Interviewer: The target is a CoA-binding domain-containing protein from Bacteroidota: MKTLVLGASMKPHRFSYKAIQKLAANDHEVVAYGLKEGEISGIQIDTELVEYSDIHTVTLYLNSSVQVDFYDYIISLQPKRVIFNPGTENPKFYKLLTEKNIEHEVACTLVLLASNQY

The starting antibody Fv, numbered sequentially along each chain, is: VH: QVQLQQSGPRLVRPSQTLSLTCAISGDSVSIRYRPWSWIRQSPSRGLEWLGRTLYRSSWQNDYAVSVKSRITVNPDTSRNQFTLQLNSVTPEDTALYYCARGVLIPLFLGAIYFKYWGQGTLVTVSS VL: QSALTQPASVSGSPGQSITISCTGTSSDIGGYNSVNWYQQHPDKAPKVLLYEVSIRPSGVSSRFSGSKSGNTASLTISGLQAEDQADYHCSSWNINEGQVFGGGTKLTVL

In silico complex, binder last:
Amino acid sequence: MKTLVLGASMKPHRFSYKAIQKLAANDHEVVAYGLKEGEISGIQIDTELVEYSDIHTVTLYLNSSVQVDFYDYIISLQPKRVIFNPGTENPKFYKLLTEKNIEHEVACTLVLLASNQY
Amino acid sequence: QVQLQQSGPRLVRPSQTLSLTCAISGDSVSIRYRPWSWIRQSPSRGLEWLGRTLYRSSWQNDYAVSVKSRITVNPDTSRNQFTLQLNSVTPEDTALYYCARGVLIPLFLGAIYFKYWGQGTLVTVSS
Amino acid sequence: QSALTQPASVSGSPGQSITISCTGTSSDIGGYNSVNWYQQHPDKAPKVLLYEVSIRPSGVSSRFSGSKSGNTASLTISGLQAEDQADYHCSSWNINEGQVFGGGTKLTVL
Repeated sequence: MKTLVLGASMKPHRFSYKAIQKLAANDHEVVAYGLKEGEISGIQIDTELVEYSDIHTVTLYLNSSVQVDFYDYIISLQPKRVIFNPGTENPKFYKLLTEKNIEHEVACTLVLLASNQY
Repeated sequence: QVQLQQSGPRLVRPSQTLSLTCAISGDSVSIRYRPWSWIRQSPSRGLEWLGRTLYRSSWQNDYAVSVKSRITVNPDTSRNQFTLQLNSVTPEDTALYYCARGVLIPLFLGAIYFKYWGQGTLVTVSS
Repeated sequence: QSALTQPASVSGSPGQSITISCTGTSSDIGGYNSVNWYQQHPDKAPKVLLYEVSIRPSGVSSRFSGSKSGNTASLTISGLQAEDQADYHCSSWNINEGQVFGGGTKLTVL
């Protein structure tokens, strides 16, 4: 499932870094956007927003205040689902996604991958 | 490769409008979340951000307080360029003017850094 | 007049390390991590060296590093080289003013 990691970090201890590694190890196509460019498991981190095509899942590693600036971008990608990782919960955004018929899931991406529920 | 090419007059009379154009290649003014800015430089004030235009769900413009009453920054999607208009100029507006394409900082999208710069246009405001 | 304060000039010898300061307020440098540094050679446009205090874009030498403490950000250039002779500008987001710049620092390599 083609996945956008939104809020990618080059710091190995961060959950977004580990998520990219795990997604790639599970043969998901990954694109990543974050603050610092670099490469994780063959995946280049974009530091500028790209109009990606065919995104199935957006997994968020951005807190709710930062998310406000991404609402229109995420909706424009027309994903099937948006995953809100721990610390990224945003009930206002859940409502906007529901209005646009985009599913959301409040879950840890790493846990979903480890339990084969991704 | 992104390139910004500036054009416009180098001499403007006091009280007139300063108009500059920044032509874009290797990028598009209409792509979302890419701020397009004007910045000027003078010996007395150094670098000074003037304003920007940015497409999110609609065009959004932000201007420096010091010029807010006199400035307009306009995108031109058909020509892939953006313009500066600064009204009612005085000799204090004499400066080297740059256009720039910024990068929005993810954790605070009001903040930007300027990754691509035009070549600069020295504009003199004088009788 | 500049919203951020930089020394007008600094100097160093090849191989040395130098530091350029940029001082603002709690409304900009002290409150946010939006500090950027630009290098400008004569008759050239500025070039970004660092953004978000300390992040180097691809292609910028690791000899350039950045930090901040309180209301002061610092650019450090290690292993100083002749081509480092240039003007250096800091910038930050300011809650009241938007994007603001320092007055610039002329670095002379002796």

Designer: Every structure here is generated by a model, and every effect on binding is predicted from those structures rather than measured.

Interviewer: What do heavy L104P, L107T and F108N do together?

Designer: Predicted binding is improved, and this mutant becomes the parent sequence. Heavy position 104 only grazes the target before and after, 108 has no stable contact, and T107 loosens leucine's packing against target V66. The gains lie elsewhere: heavy I105, P106 and R32 now pack against target L35, G34 and E51, respectively. The mutations may seat CDR-H3 better, but none can be credited individually.

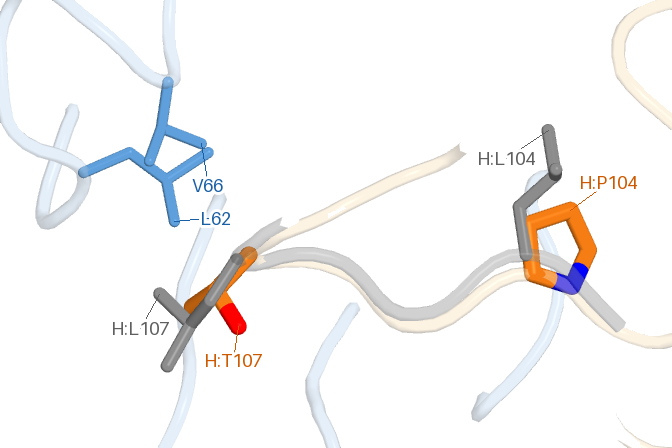
Heavy L107T and L104P near target L62 and V66, with old side chains gray, new ones orange and target residues blue. Each close-up shows one of several predicted models, with close polar atoms joined by dashes; the text follows the consensus of the predictions, so the two can differ.

Interviewer: How about heavy V103I, P106F and K115R?

Designer: They are predicted to be very damaging. In the parent sequence, heavy V103 rests against target E48, heavy K115 forms a salt bridge with that glutamate, and heavy P106 lies against target Y33, G34 and L35. All the replacements are larger, so crowding is plausible, but the mutant cannot be placed reliably.

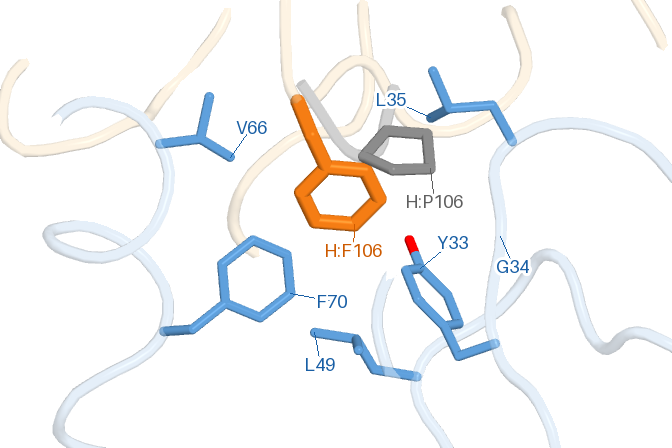
Heavy P106F among target Y33, G34, L35 and F70.

Interviewer: And heavy I31L, R101Y and T107D?

Designer: That mutant is far less likely to bind, by the model. Heavy I31 and T107 make only light contact, whereas heavy R101 pairs with target E48. Tyrosine removes that positive charge, and aspartate adds a negative one near hydrophobic target V66. Either could hurt, though there is no dependable structure to tell which.

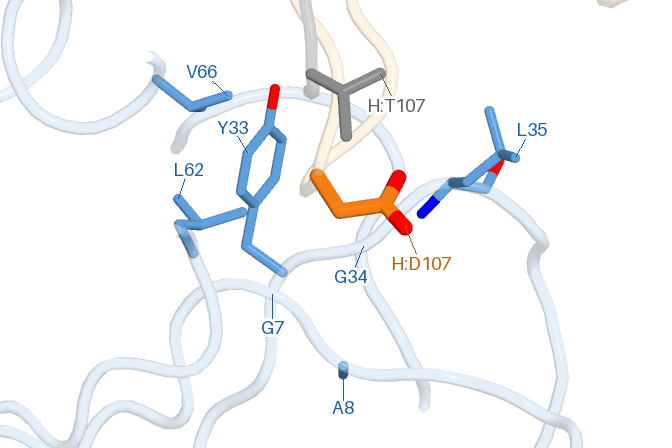
Heavy T107D, overlaid on the parent sequence's pose, near target L35, L62 and V66.

Interviewer: What happens with light N96P?

Designer: Predicted binding is essentially unchanged, and the mutation is not kept. Neither residue at this CDR-L3 position holds a target contact. Elsewhere, heavy R32 stops packing against target E51 and light S58 loses a hydrogen bond to target E37, which suggests those interactions contribute little.

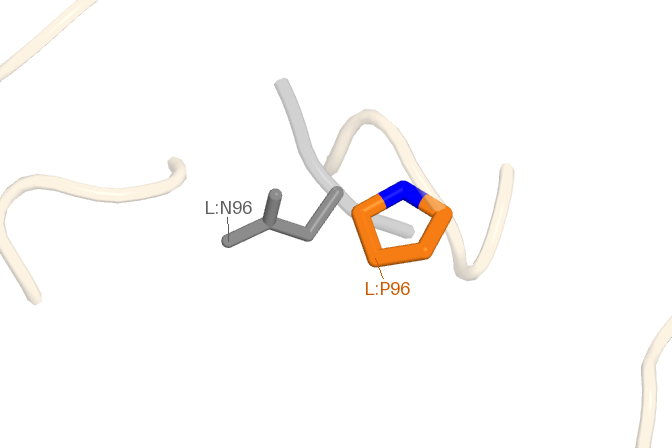
Light N96P, with no target residue close enough to draw.

Interviewer: What about heavy S57Y, R101H and L109Y?

Designer: The combination is predicted to diminish binding greatly. Heavy S57 hydrogen-bonds to target D72, and heavy L109 fits against target D69 and F70. Tyrosines may be too bulky there, while a mostly neutral histidine is a poor substitute for arginine opposite target E48. These are inferences, since the mutant's placement is uncertain.

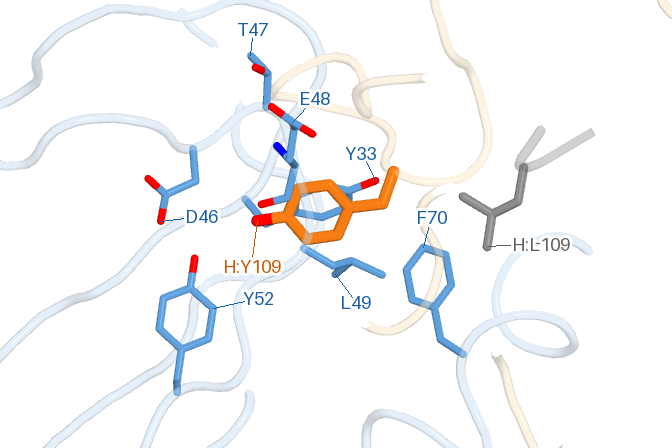
Heavy L109Y, overlaid on the parent sequence's pose, near target Y33, L49 and F70.

Interviewer: Suppose heavy R32T and K115N come with light Y51F?

Designer: Predicted binding is sharply reduced, with no trustworthy bound arrangement. Asparagine cannot keep the salt bridge to target E48, and phenylalanine lacks the hydroxyl that light Y51, a framework residue, offers the backbone of target L35. Threonine also shortens the side chain resting on target E51. Their shares of the loss cannot be separated.

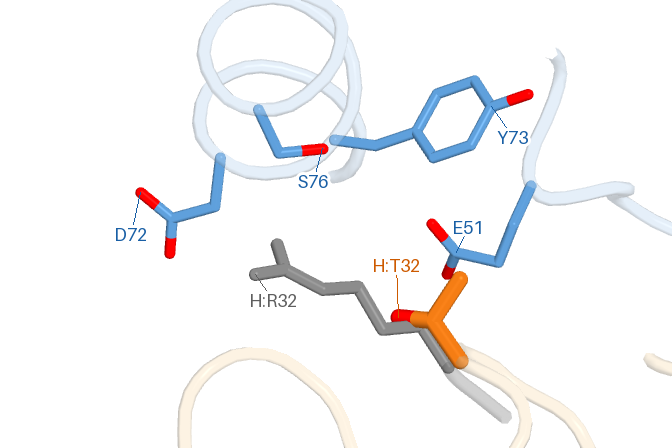
Heavy R32T, overlaid on the parent sequence's pose, near target E51, D72, Y73 and S76.

Interviewer: How does heavy Y33R fare alone?

Designer: It is predicted to be severely damaging. This CDR-H1 tyrosine packs against target L49 and Y73 and hydrogen-bonds to the backbone of target D69. With arginine, the model finds no convincing complex. The site probably needs an aromatic ring with a polar tip, which a flexible, charged side chain imitates poorly.

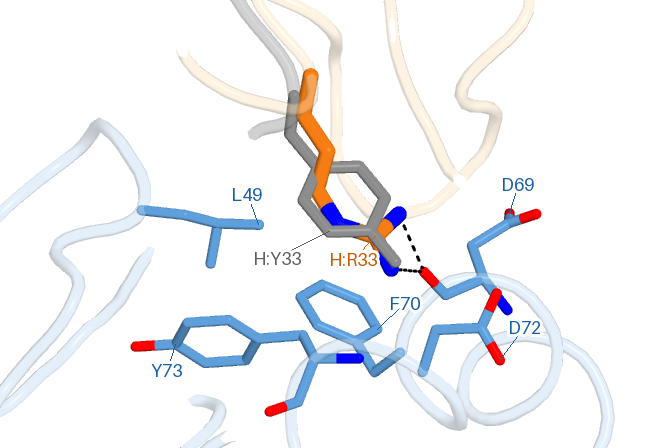
Heavy Y33R among target L49, D69, F70, D72 and Y73.

Interviewer: And light S58K?

Designer: The mutation is predicted to be tolerated, with no clear gain, so the parent sequence stays. Serine bonds to target E37 through both backbone and side chain. Lysine keeps the backbone hydrogen bond but forms no salt bridge, so a nearby opposite charge does not guarantee pairing.

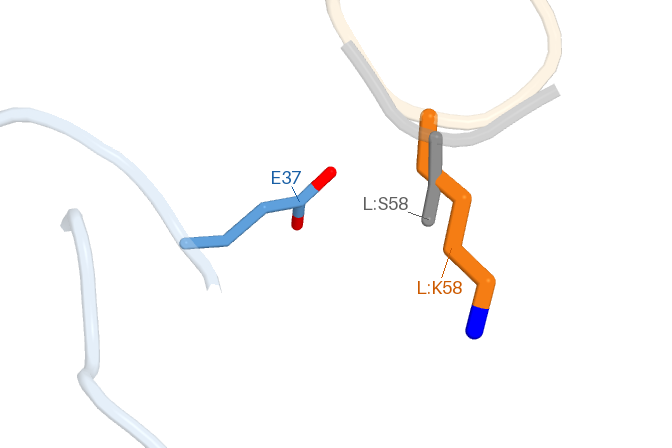
Light S58K beside target E37.

Interviewer: What comes of heavy Y33W, V103T and L109I?

Designer: By the model, this mutant is much less likely to bind, and its contacts cannot be assigned. Tryptophan enlarges the ring against target L49 and Y73 and drops the hydroxyl, threonine adds polarity against target E48, and isoleucine moves the branch point beside target D69 and F70. Even conservative mutations may together spoil a close fit.

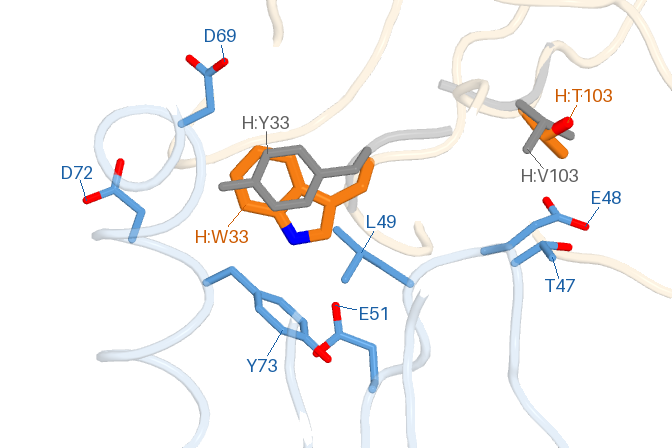
Heavy Y33W and V103T, overlaid on the parent sequence's pose, near target E48, L49, D69 and Y73.

Interviewer: What does heavy P106Y do?

Designer: Predicted binding is greatly reduced. Tyrosine retains proline's packing partners, reaches target L62 and F70, and adds a backbone hydrogen bond to target Y33. However, packing is lost between heavy R32 and target E51, and between light E52 and target L35. The contacts alone do not explain so large a drop. Proline's compact, rigid ring may shape the loop, which also fits the mutant containing heavy P106F.

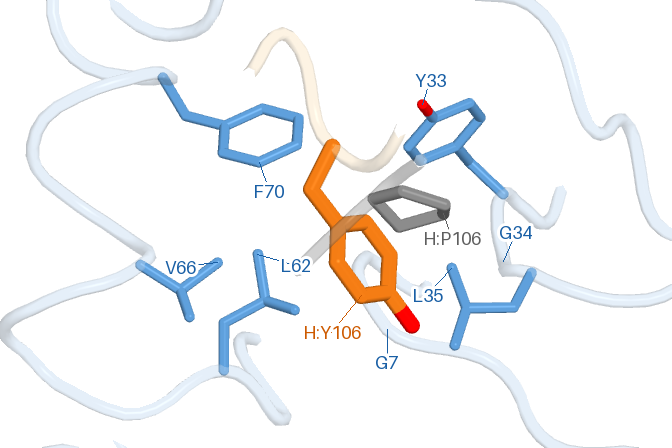
Heavy P106Y among target Y33, G34, L35, L62 and F70.

Interviewer: How about light I55M?

Designer: It is predicted to diminish binding. Isoleucine in CDR-L2 lies against target L35 and K36, while methionine keeps only K36. A branched side chain seems better shaped to cover that hydrophobic leucine.

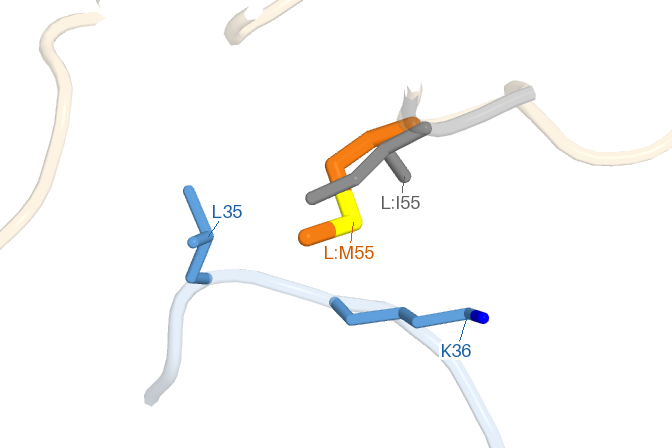
Light I55M beside target L35 and K36.

Interviewer: And heavy Y33I and R101Y with light Y51E?

Designer: That set is predicted to be highly damaging, and no reliable structure emerges. It removes the ring against target L49 and Y73, the arginine paired with target E48, and the hydroxyl bonded to the backbone of target L35. It also brings negative charge toward an acidic surface. Any of these could contribute.

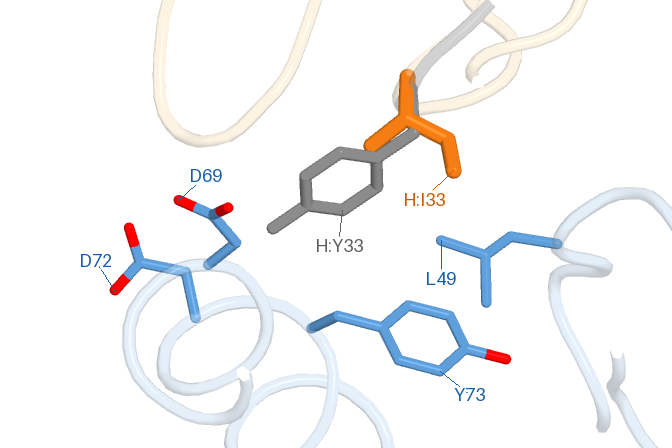
Heavy Y33I, overlaid on the parent sequence's pose, near target L49, D69, D72 and Y73.

Interviewer: What about heavy R32N and T107L with light E52I?

Designer: Predicted binding is reduced. Locally, little is lost: heavy N32 swaps packing for a hydrogen bond to target E51, heavy L107 brushes target V66 and D69, and light I52 still meets target L35. But heavy I105 loses its packing against target L35, as does heavy P106 against target Y33 and G34. A shift in CDR-H3 may be responsible, though no single mutation can be blamed.

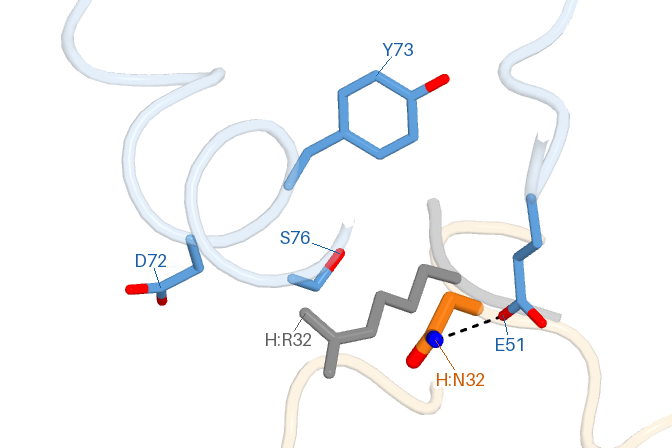
Heavy R32N near target E51, D72, Y73 and S76.

Interviewer: What happens with heavy G110R?

Designer: It is predicted to boost binding, and it joins the parent sequence. Glycine makes no lasting target contact, whereas arginine forms a salt bridge with target D69. That charge pair probably outweighs the accompanying loss of heavy R32's packing against target E51.

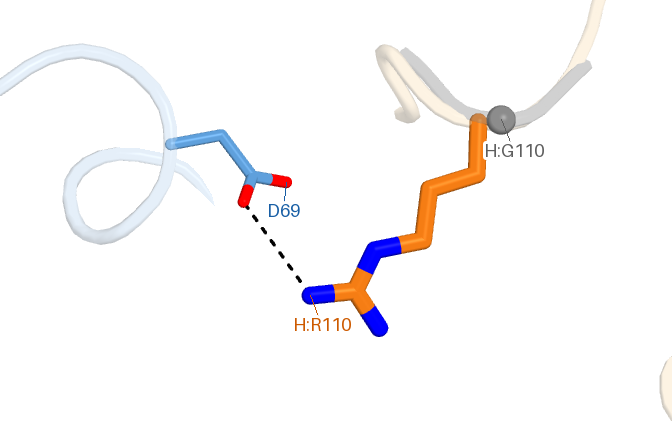
Heavy G110R beside target D69.

Interviewer: Which sequence comes out best overall?

Designer: The one carrying heavy L104P, L107T, F108N and G110R, whose predicted binding is greatly improved over the start, with a confidently modelled interface: VH: QVQLQQSGPRLVRPSQTLSLTCAISGDSVSIRYRPWSWIRQSPSRGLEWLGRTLYRSSWQNDYAVSVKSRITVNPDTSRNQFTLQLNSVTPEDTALYYCARGVPIPTNLRAIYFKYWGQGTLVTVSS VL: QSALTQPASVSGSPGQSITISCTGTSSDIGGYNSVNWYQQHPDKAPKVLLYEVSIRPSGVSSRFSGSKSGNTASLTISGLQAEDQADYHCSSWNINEGQVFGGGTKLTVL

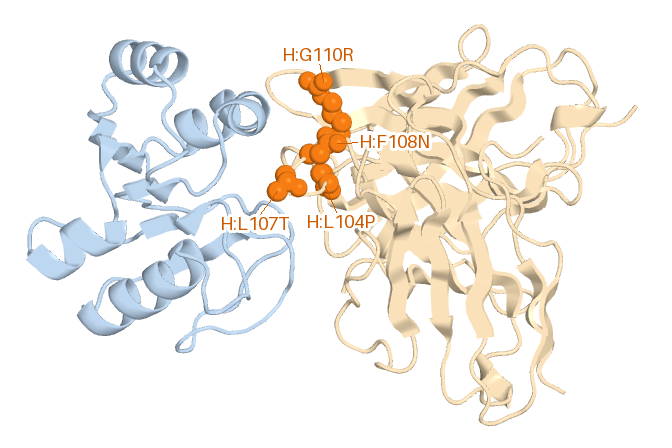
The whole final complex, with the target pale blue, the binder pale orange and side chains that differ from the start as orange spheres.

Interviewer: So what does this target want from a binder?

Designer: The predictions favor positive side chains that reach its acidic residues: heavy R101 and K115 at target E48, and heavy R56 and R110 at target D69. Of these, only R110 is tested in isolation. They also favor tyrosine at heavy 33 against target L49 and Y73, proline at heavy 106 against target Y33 through L35, and branched hydrophobic residues at light 55 and heavy 105 over target L35.

Combined mutants give weaker support for keeping small, polar heavy S57, aliphatic heavy V103 and L109, and the hydroxyl of light Y51. Light 58 and 96 appear more permissive. The predictions argue against aromatic bulk at heavy 106, replacing heavy Y33, uncovering target L35, or removing the positive charges facing target E48.